Engineer: This site on a gammaproteobacterial glutathione S-transferase mixes arginines and lysines with aromatic and other uncharged groups. How should a helical minibinder divide its surface between charge pairing and packing?

The target: MTMPILYSLRQCPYAMRSRLGILHAQQTVVLRDIDMKNKPEEMLSISPKGTVPVLQLSDGKVIDESLDVMIWALTQSDPNNLFYSHDKQKLPQMLELIHRSDHEFVDALQKYRAASRYHDSNKEECRERCCEWLMEIEHVLTQHTYIMGEKVSLVDYAILPFIRQFSRVDKKWYAQAPLPYLRAWLVNHYNDPTFSKAMFTYPKWHKDADDIIFGDF

The starting binder: QVNIDKIYKEMKELKKEFKELLKEAEKSGKNKKKLKRMQREYDEFMRLYEKLEKIFKKFKKSGDNSPKLRDEIEELEDEMFDVYEDFMRI

The predicted pose of the binder on its target:
Amino acid sequence: MTMPILYSLRQCPYAMRSRLGILHAQQTVVLRDIDMKNKPEEMLSISPKGTVPVLQLSDGKVIDESLDVMIWALTQSDPNNLFYSHDKQKLPQMLELIHRSDHEFVDALQKYRAASRYHDSNKEECRERCCEWLMEIEHVLTQHTYIMGEKVSLVDYAILPFIRQFSRVDKKWYAQAPLPYLRAWLVNHYNDPTFSKAMFTYPKWHKDADDIIFGDF
Amino acid sequence: QVNIDKIYKEMKELKKEFKELLKEAEKSGKNKKKLKRMQREYDEFMRLYEKLEKIFKKFKKSGDNSPKLRDEIEELEDEMFDVYEDFMRI
């Protein structure tokens, strides 16, 4: 019986999302941290789109969308109830918000990151587009500790990698930004030992490498 | 400490590949606009690499393995991969 195999890239926010889901679901996988310049043929053969994450289950089924990896993991085990199963309205609300983040905020974020990288004159405008989306999150966080309530949920971990990216574009500005509850929320996540486990650095996988077991902490 | 060494080695190898790809593009007769974009990406990669090199030298000298240093290196790694990806799309 084989363990699921996760193809991942440490710095990729979508792959990071998947690692967080696996850890909080208390699942164990074989981790294959890939080399971007030499993507494994083993991965490409099962997921032609060639992006991470790619999860291959023990029965050979492939999951190659990061949110679907999170949902798969939490479907196996959800010890902290990240699905908010006691309130059937919450999961659809989380999925809606994740969808908006993936299709609105992430696009704005990539434009902001590029404008900052190349010193474009529209950097502040790009940042403002990000802030328009983030103010909704900021408002919610004035009301409870996490996005759906006082307990952490799927959506918190789904957007965490991208909020982390946002916070790093201009650290000086971010420290002073009118987003104090978002800043506190991010610090709370950084202080969670599970975050450190998700960001641990492993050797790049190559064929015939020894298995790296992720989630066995 | 070990992880920082591996990140630096990986970026050093990527720098070599990036330089070779730019040389190949210049020989191939790619249009002037595309070559200008490729050169811009290479120049930015080199700016980031120089920052990484300074941090790595500090790490080697002092053995500093603080969360701040790791965060800074991760940030540079992320930016350098983004630049490489943008280059490869041209």

Analyst: The structures and binding effects are all computed estimates, untested by experiment. Each variant builds on, and is compared with, the best design so far, the incumbent.

Engineer: What is E13S/D78Y likely to do to binding?

Analyst: Likely very little. In helix 1, serine gives up the salt bridge to target K37. In helix 3, D78 only grazes the target, whereas tyrosine packs against target Q11 and Q165 and hydrogen-bonds to the latter. Loss and gain may cancel. The starting design stays.

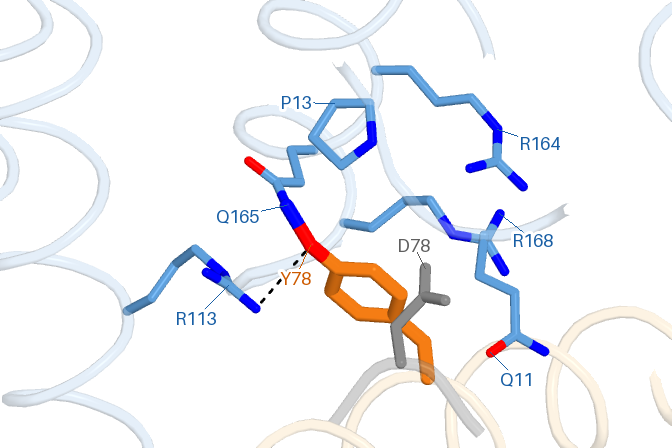
D78Y near target Q11, R113 and Q165, with the old side chain gray, the new one orange and target residues blue. Each close-up shows one of several predicted models, with close polar atoms joined by dashes; some don't hold up in repeat predictions, and the text doesn't count them.

Engineer: Does I90L improve recognition of the target?

Analyst: No, predicted recognition is about the same. Neither side chain makes lasting target contact from this terminal position, so the incumbent stays.

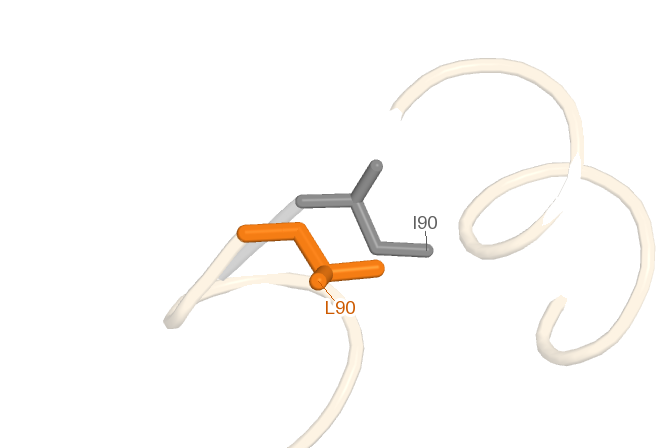
I90L, with no target residue close enough to draw.

Engineer: Would E10K/E17R/E75K/D82E be worth keeping?

Analyst: No, predicted binding declines sharply, and the complex cannot be reliably modelled. In the incumbent, E10 pairs with target K204, E17 lies against target K37, E75 pairs with target K171, and D82 with target R113 and R117. The charge reversals probably set like charges face to face, though no swap can be blamed individually.

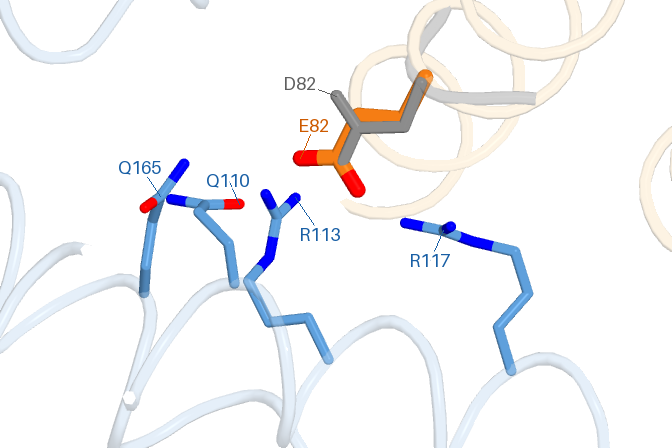
D82E overlaid on the incumbent's pose, near target R113 and R117.

Engineer: Is E77N a favourable change?

Analyst: No, it is predicted to be strongly unfavourable, with no trustworthy bound arrangement. E77, in helix 3, forms a salt bridge with target R10. Asparagine is shorter and neutral, so the charge, the reach or both appear essential.

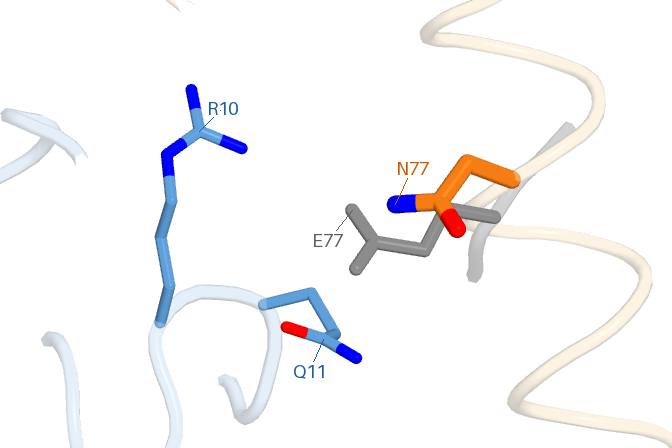
E77N beside target R10 and Q11.

Engineer: What should E13N/E17V/E74K/E77D do to binding?

Analyst: Likely diminish it greatly, leaving the binder's placement uncertain. Helix 1 loses the acids facing target K37, and a lysine replaces E74, which pairs with target R10, R164 and R168. Repulsion there is plausible, but the accompanying swaps prevent a separate verdict on aspartate at binder position 77.

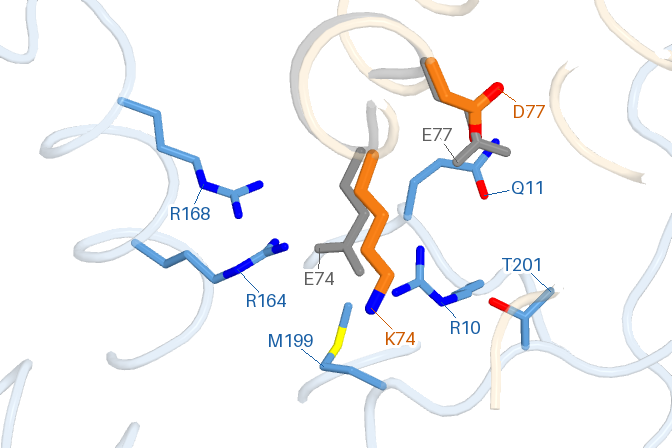
E74K/E77D overlaid on the incumbent's pose, near target R10, R164 and R168.

Engineer: Does R40I give better recognition?

Analyst: No, predicted recognition worsens, and no dependable pose emerges. R40, in helix 2, rests against target Y118. A short, branched isoleucine may suit that position less well than a flexible polar chain, although the cause is unclear.

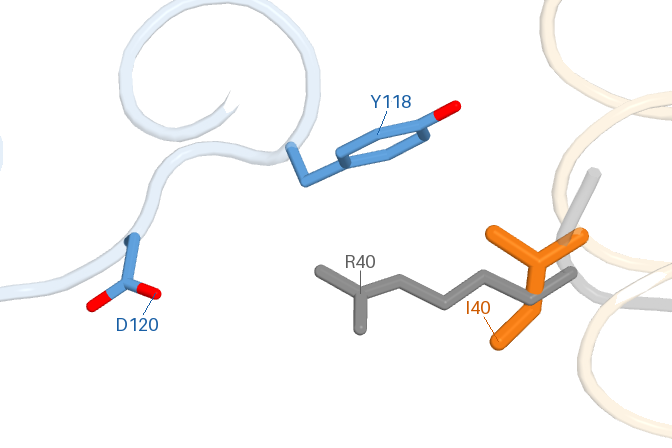
R40I near target Y118 and D120.

Engineer: If E41S were adopted, would it help?

Analyst: Not especially; predicted binding barely changes. Serine preserves this helix 2 position's hydrogen bond to target Y118, without the packing. Elsewhere, Q1 gains contact with target F200, while N3 leaves target T201, and E13 and E74 lose salt bridges to target K37 and R168 respectively. The incumbent stays.

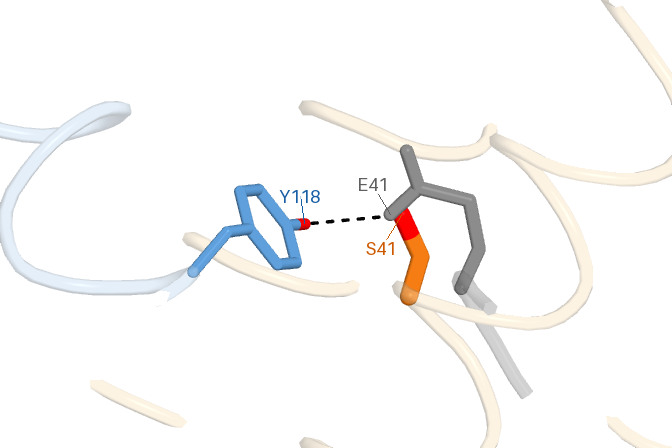
E41S beside target Y118.

Engineer: Would you call E41G/E74V favourable?

Analyst: No, the prediction is unfavourable, without a convincing pose. Glycine has no side chain to bond with target Y118 and tends to loosen helices. Valine cannot replace E74's pairing with the target arginines. Either could contribute.

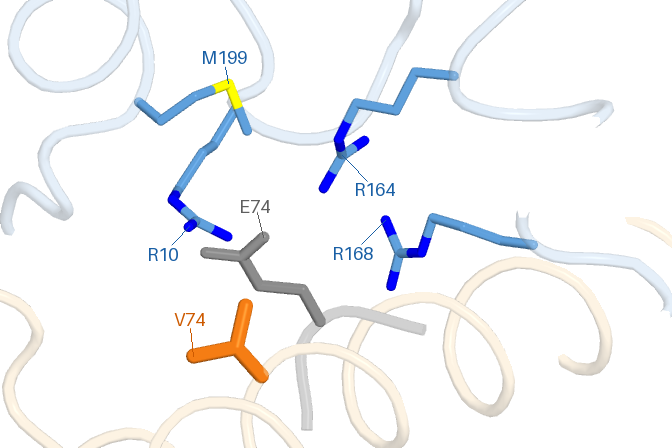
E74V near target R10, R164 and R168.

Engineer: What is the likely effect of E17D/R37K/D82T/V83I?

Analyst: It likely enhances binding, and becomes the incumbent. In helix 3, T82 trades salt bridges with target R113 and R117 for a hydrogen bond and packing with R113, while binder E41 now pairs with R117. I83 still lies against target R117, and D17 against target K37. The binder's own residue 37, in helix 2, has no steady contact either way. The credit belongs to the set.

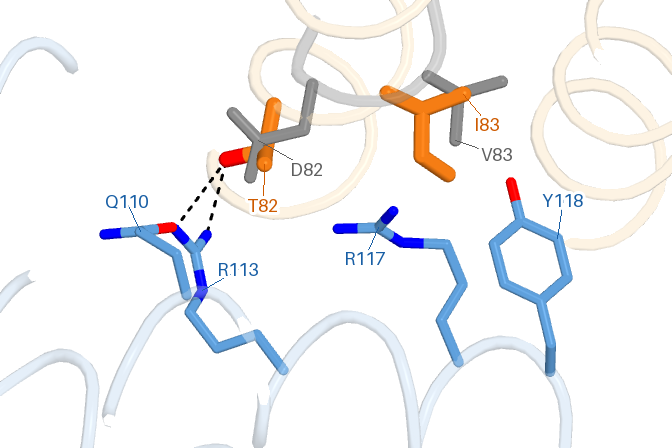
D82T/V83I near target R113, R117 and Y118.

Engineer: Does E74T/E77L/D78Y/E79Q improve recognition?

Analyst: No, predicted recognition is far worse, with no reliable placement. In the new incumbent, E74 and E77 pair with target R10, E74 and D78 with target R164 and R168, and E79 with target R113 and R117. Neutralizing this stretch of helix 3 probably leaves those arginines short of partners. D78Y was tolerated earlier, so it need not be the cause.

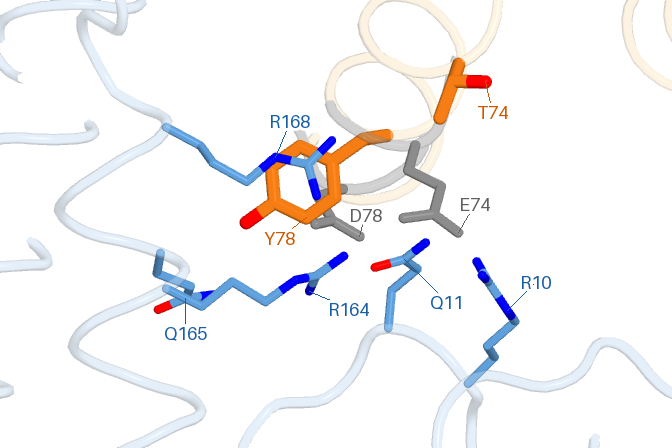
D78Y/E74T near target R10, Q165, R164 and R168.

Engineer: Would K6L/L22V be worth adopting?

Analyst: Yes, predicted binding improves, making this the incumbent. Both swaps lie in helix 1, but position 22 has no steady target contact. L6 keeps lysine's packing against target T201 and P203 while giving up its contact and backbone hydrogen bond with target Y202. Binder E41 also loses its salt bridge to target R117 and packing on Y118. Leucine may better suit the uncharged patch, though L22V could contribute.

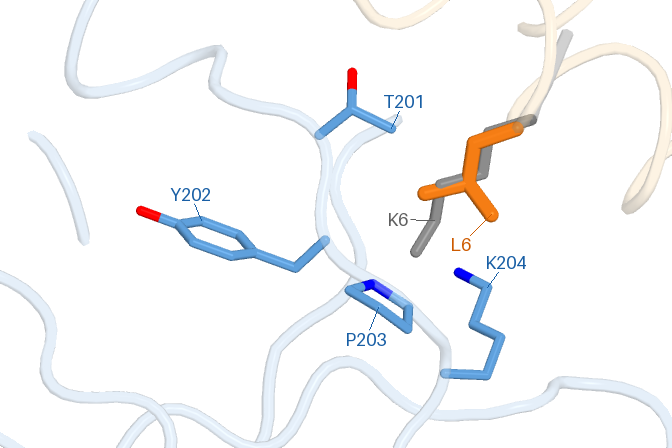
K6L beside target T201, Y202, P203 and K204.

Engineer: Is V2G favourable for binding?

Analyst: No, it is predicted to be unfavourable. Either residue only brushes the target, but with glycine the neighbouring Q1 and N3 lose their backbone hydrogen bonds to target T201, and N3 its packing. Valine probably holds the binder's N-terminal loop in a useful shape.

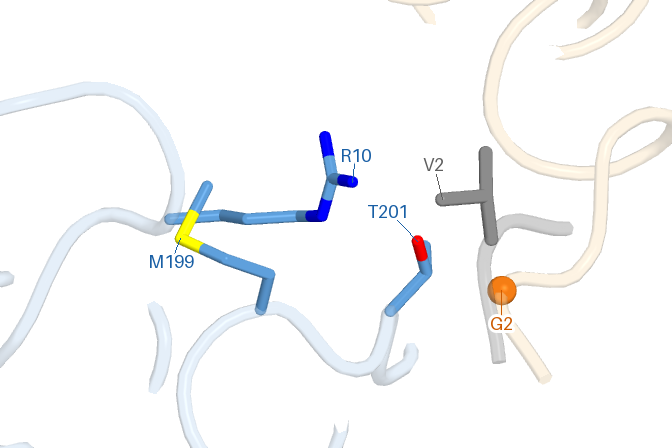
V2G near target R10, M199 and T201.

Engineer: What is L6S likely to do?

Analyst: Likely diminish binding. Leucine lies against target T201 and P203, whereas serine scarcely reaches T201. New packing between binder E79 and target R117 apparently does not make up for the lost nonpolar surface.

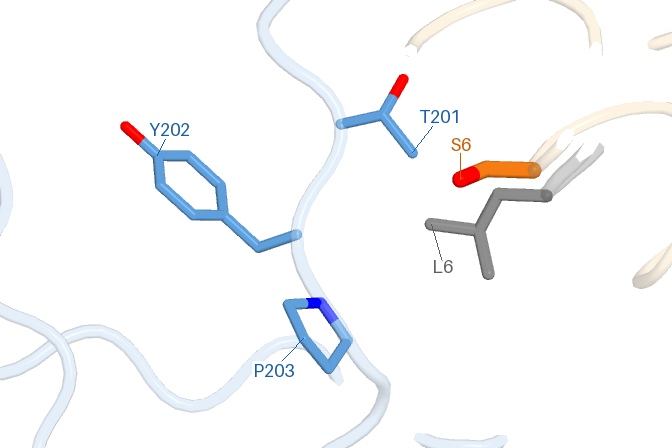
L6S near target T201, Y202 and P203.

Engineer: Does L6H confer better recognition?

Analyst: No, predicted recognition worsens. Histidine keeps the packing on target T201 and P203 and adds a hydrogen bond to target Y202's backbone, so the contacts alone do not explain it. With lysine and serine also considered, the position seems to prefer a nonpolar side chain.

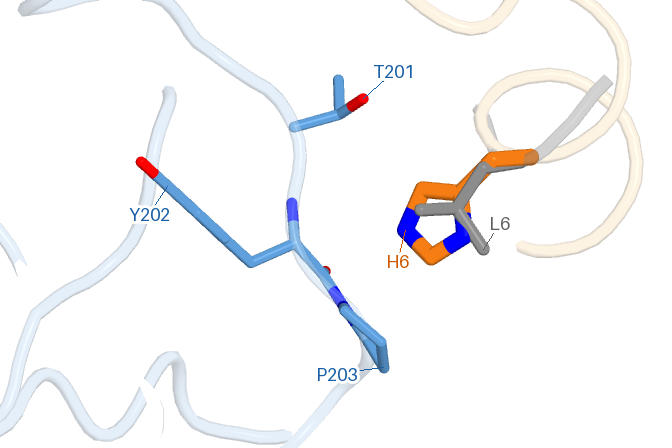
L6H near target T201, Y202 and P203.

Engineer: Would Q1H/R40Q/R47A/T82I be worth keeping?

Analyst: Not especially; predicted binding hardly moves, so the incumbent stays. H1 keeps its backbone bonding to target T201 and adds packing on target F200. I82 replaces a hydrogen bond to target R113 with packing. Q40 gives up a faint contact with target Y118, so arginine seems dispensable here, and position 47 in helix 2 stays off the interface. Nearby contacts with target T201 and Y118 reshuffle.

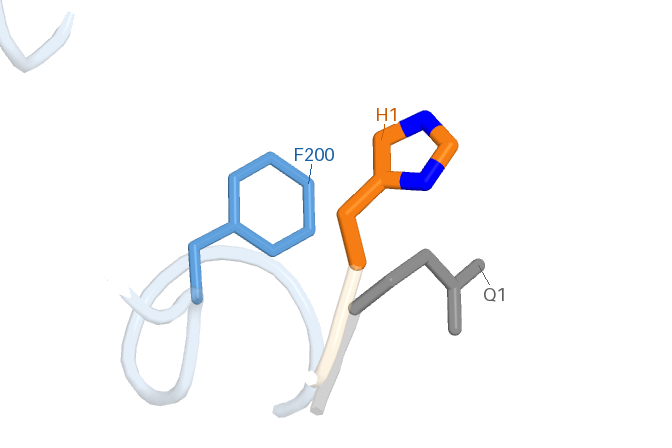
Q1H beside target F200.

Engineer: Is F81E a favourable change?

Analyst: Yes, it is predicted to be strongly favourable and becomes the incumbent. F81, in helix 3, packs against target Q11 and M36; glutamate keeps only M36. Binder D78 now packs on target Q11, pairs with R113 and hydrogen-bonds to Q165, while binder E10 loses its salt bridge to target K204. E81 forms no salt bridge itself, so removing the ring may let the helix settle better, with the extra negative charge suiting this basic site.

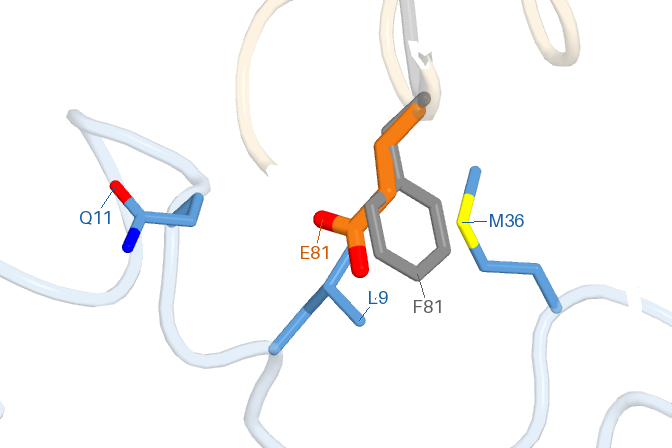
F81E near target L9, Q11 and M36.

Engineer: Which design comes out best overall?

Analyst: The one carrying K6L/E17D/L22V/R37K/F81E/D82T/V83I. Its modelled interface is confident, and its predicted binding is far better than the start's.

Its sequence: QVNIDLIYKEMKELKKDFKELVKEAEKSGKNKKKLKKMQREYDEFMRLYEKLEKIFKKFKKSGDNSPKLRDEIEELEDEMETIYEDFMRI

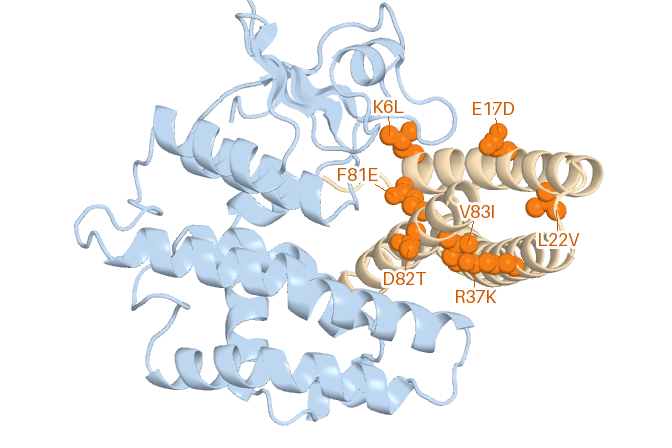
The final complex, with the target pale blue, the binder pale orange and side chains that differ from the start as orange spheres.

Engineer: So what does this target want from a binder?

Analyst: The predictions favour an acidic helix 3. Binder E77 and E74 meet target R10, with E74 also reaching R164 and R168. Binder D71 and E75 face target R168 and K171, while D78, E79 and D86 serve target R113 and R117. Of those acids, only E77 is shown to matter by a lone swap. Binder position 81 prefers glutamate to phenylalanine, and position 82 can be uncharged.

At target T201 to P203, the predictions favour leucine at binder position 6 and an N-terminal loop, with V2, that can bond through its backbone. Beside target Y118, they accept glutamate or serine at binder position 41.

They argue against reversing or stripping the acids facing basic residues, and against glycine at binder position 2, serine or histidine at 6, and isoleucine at 40.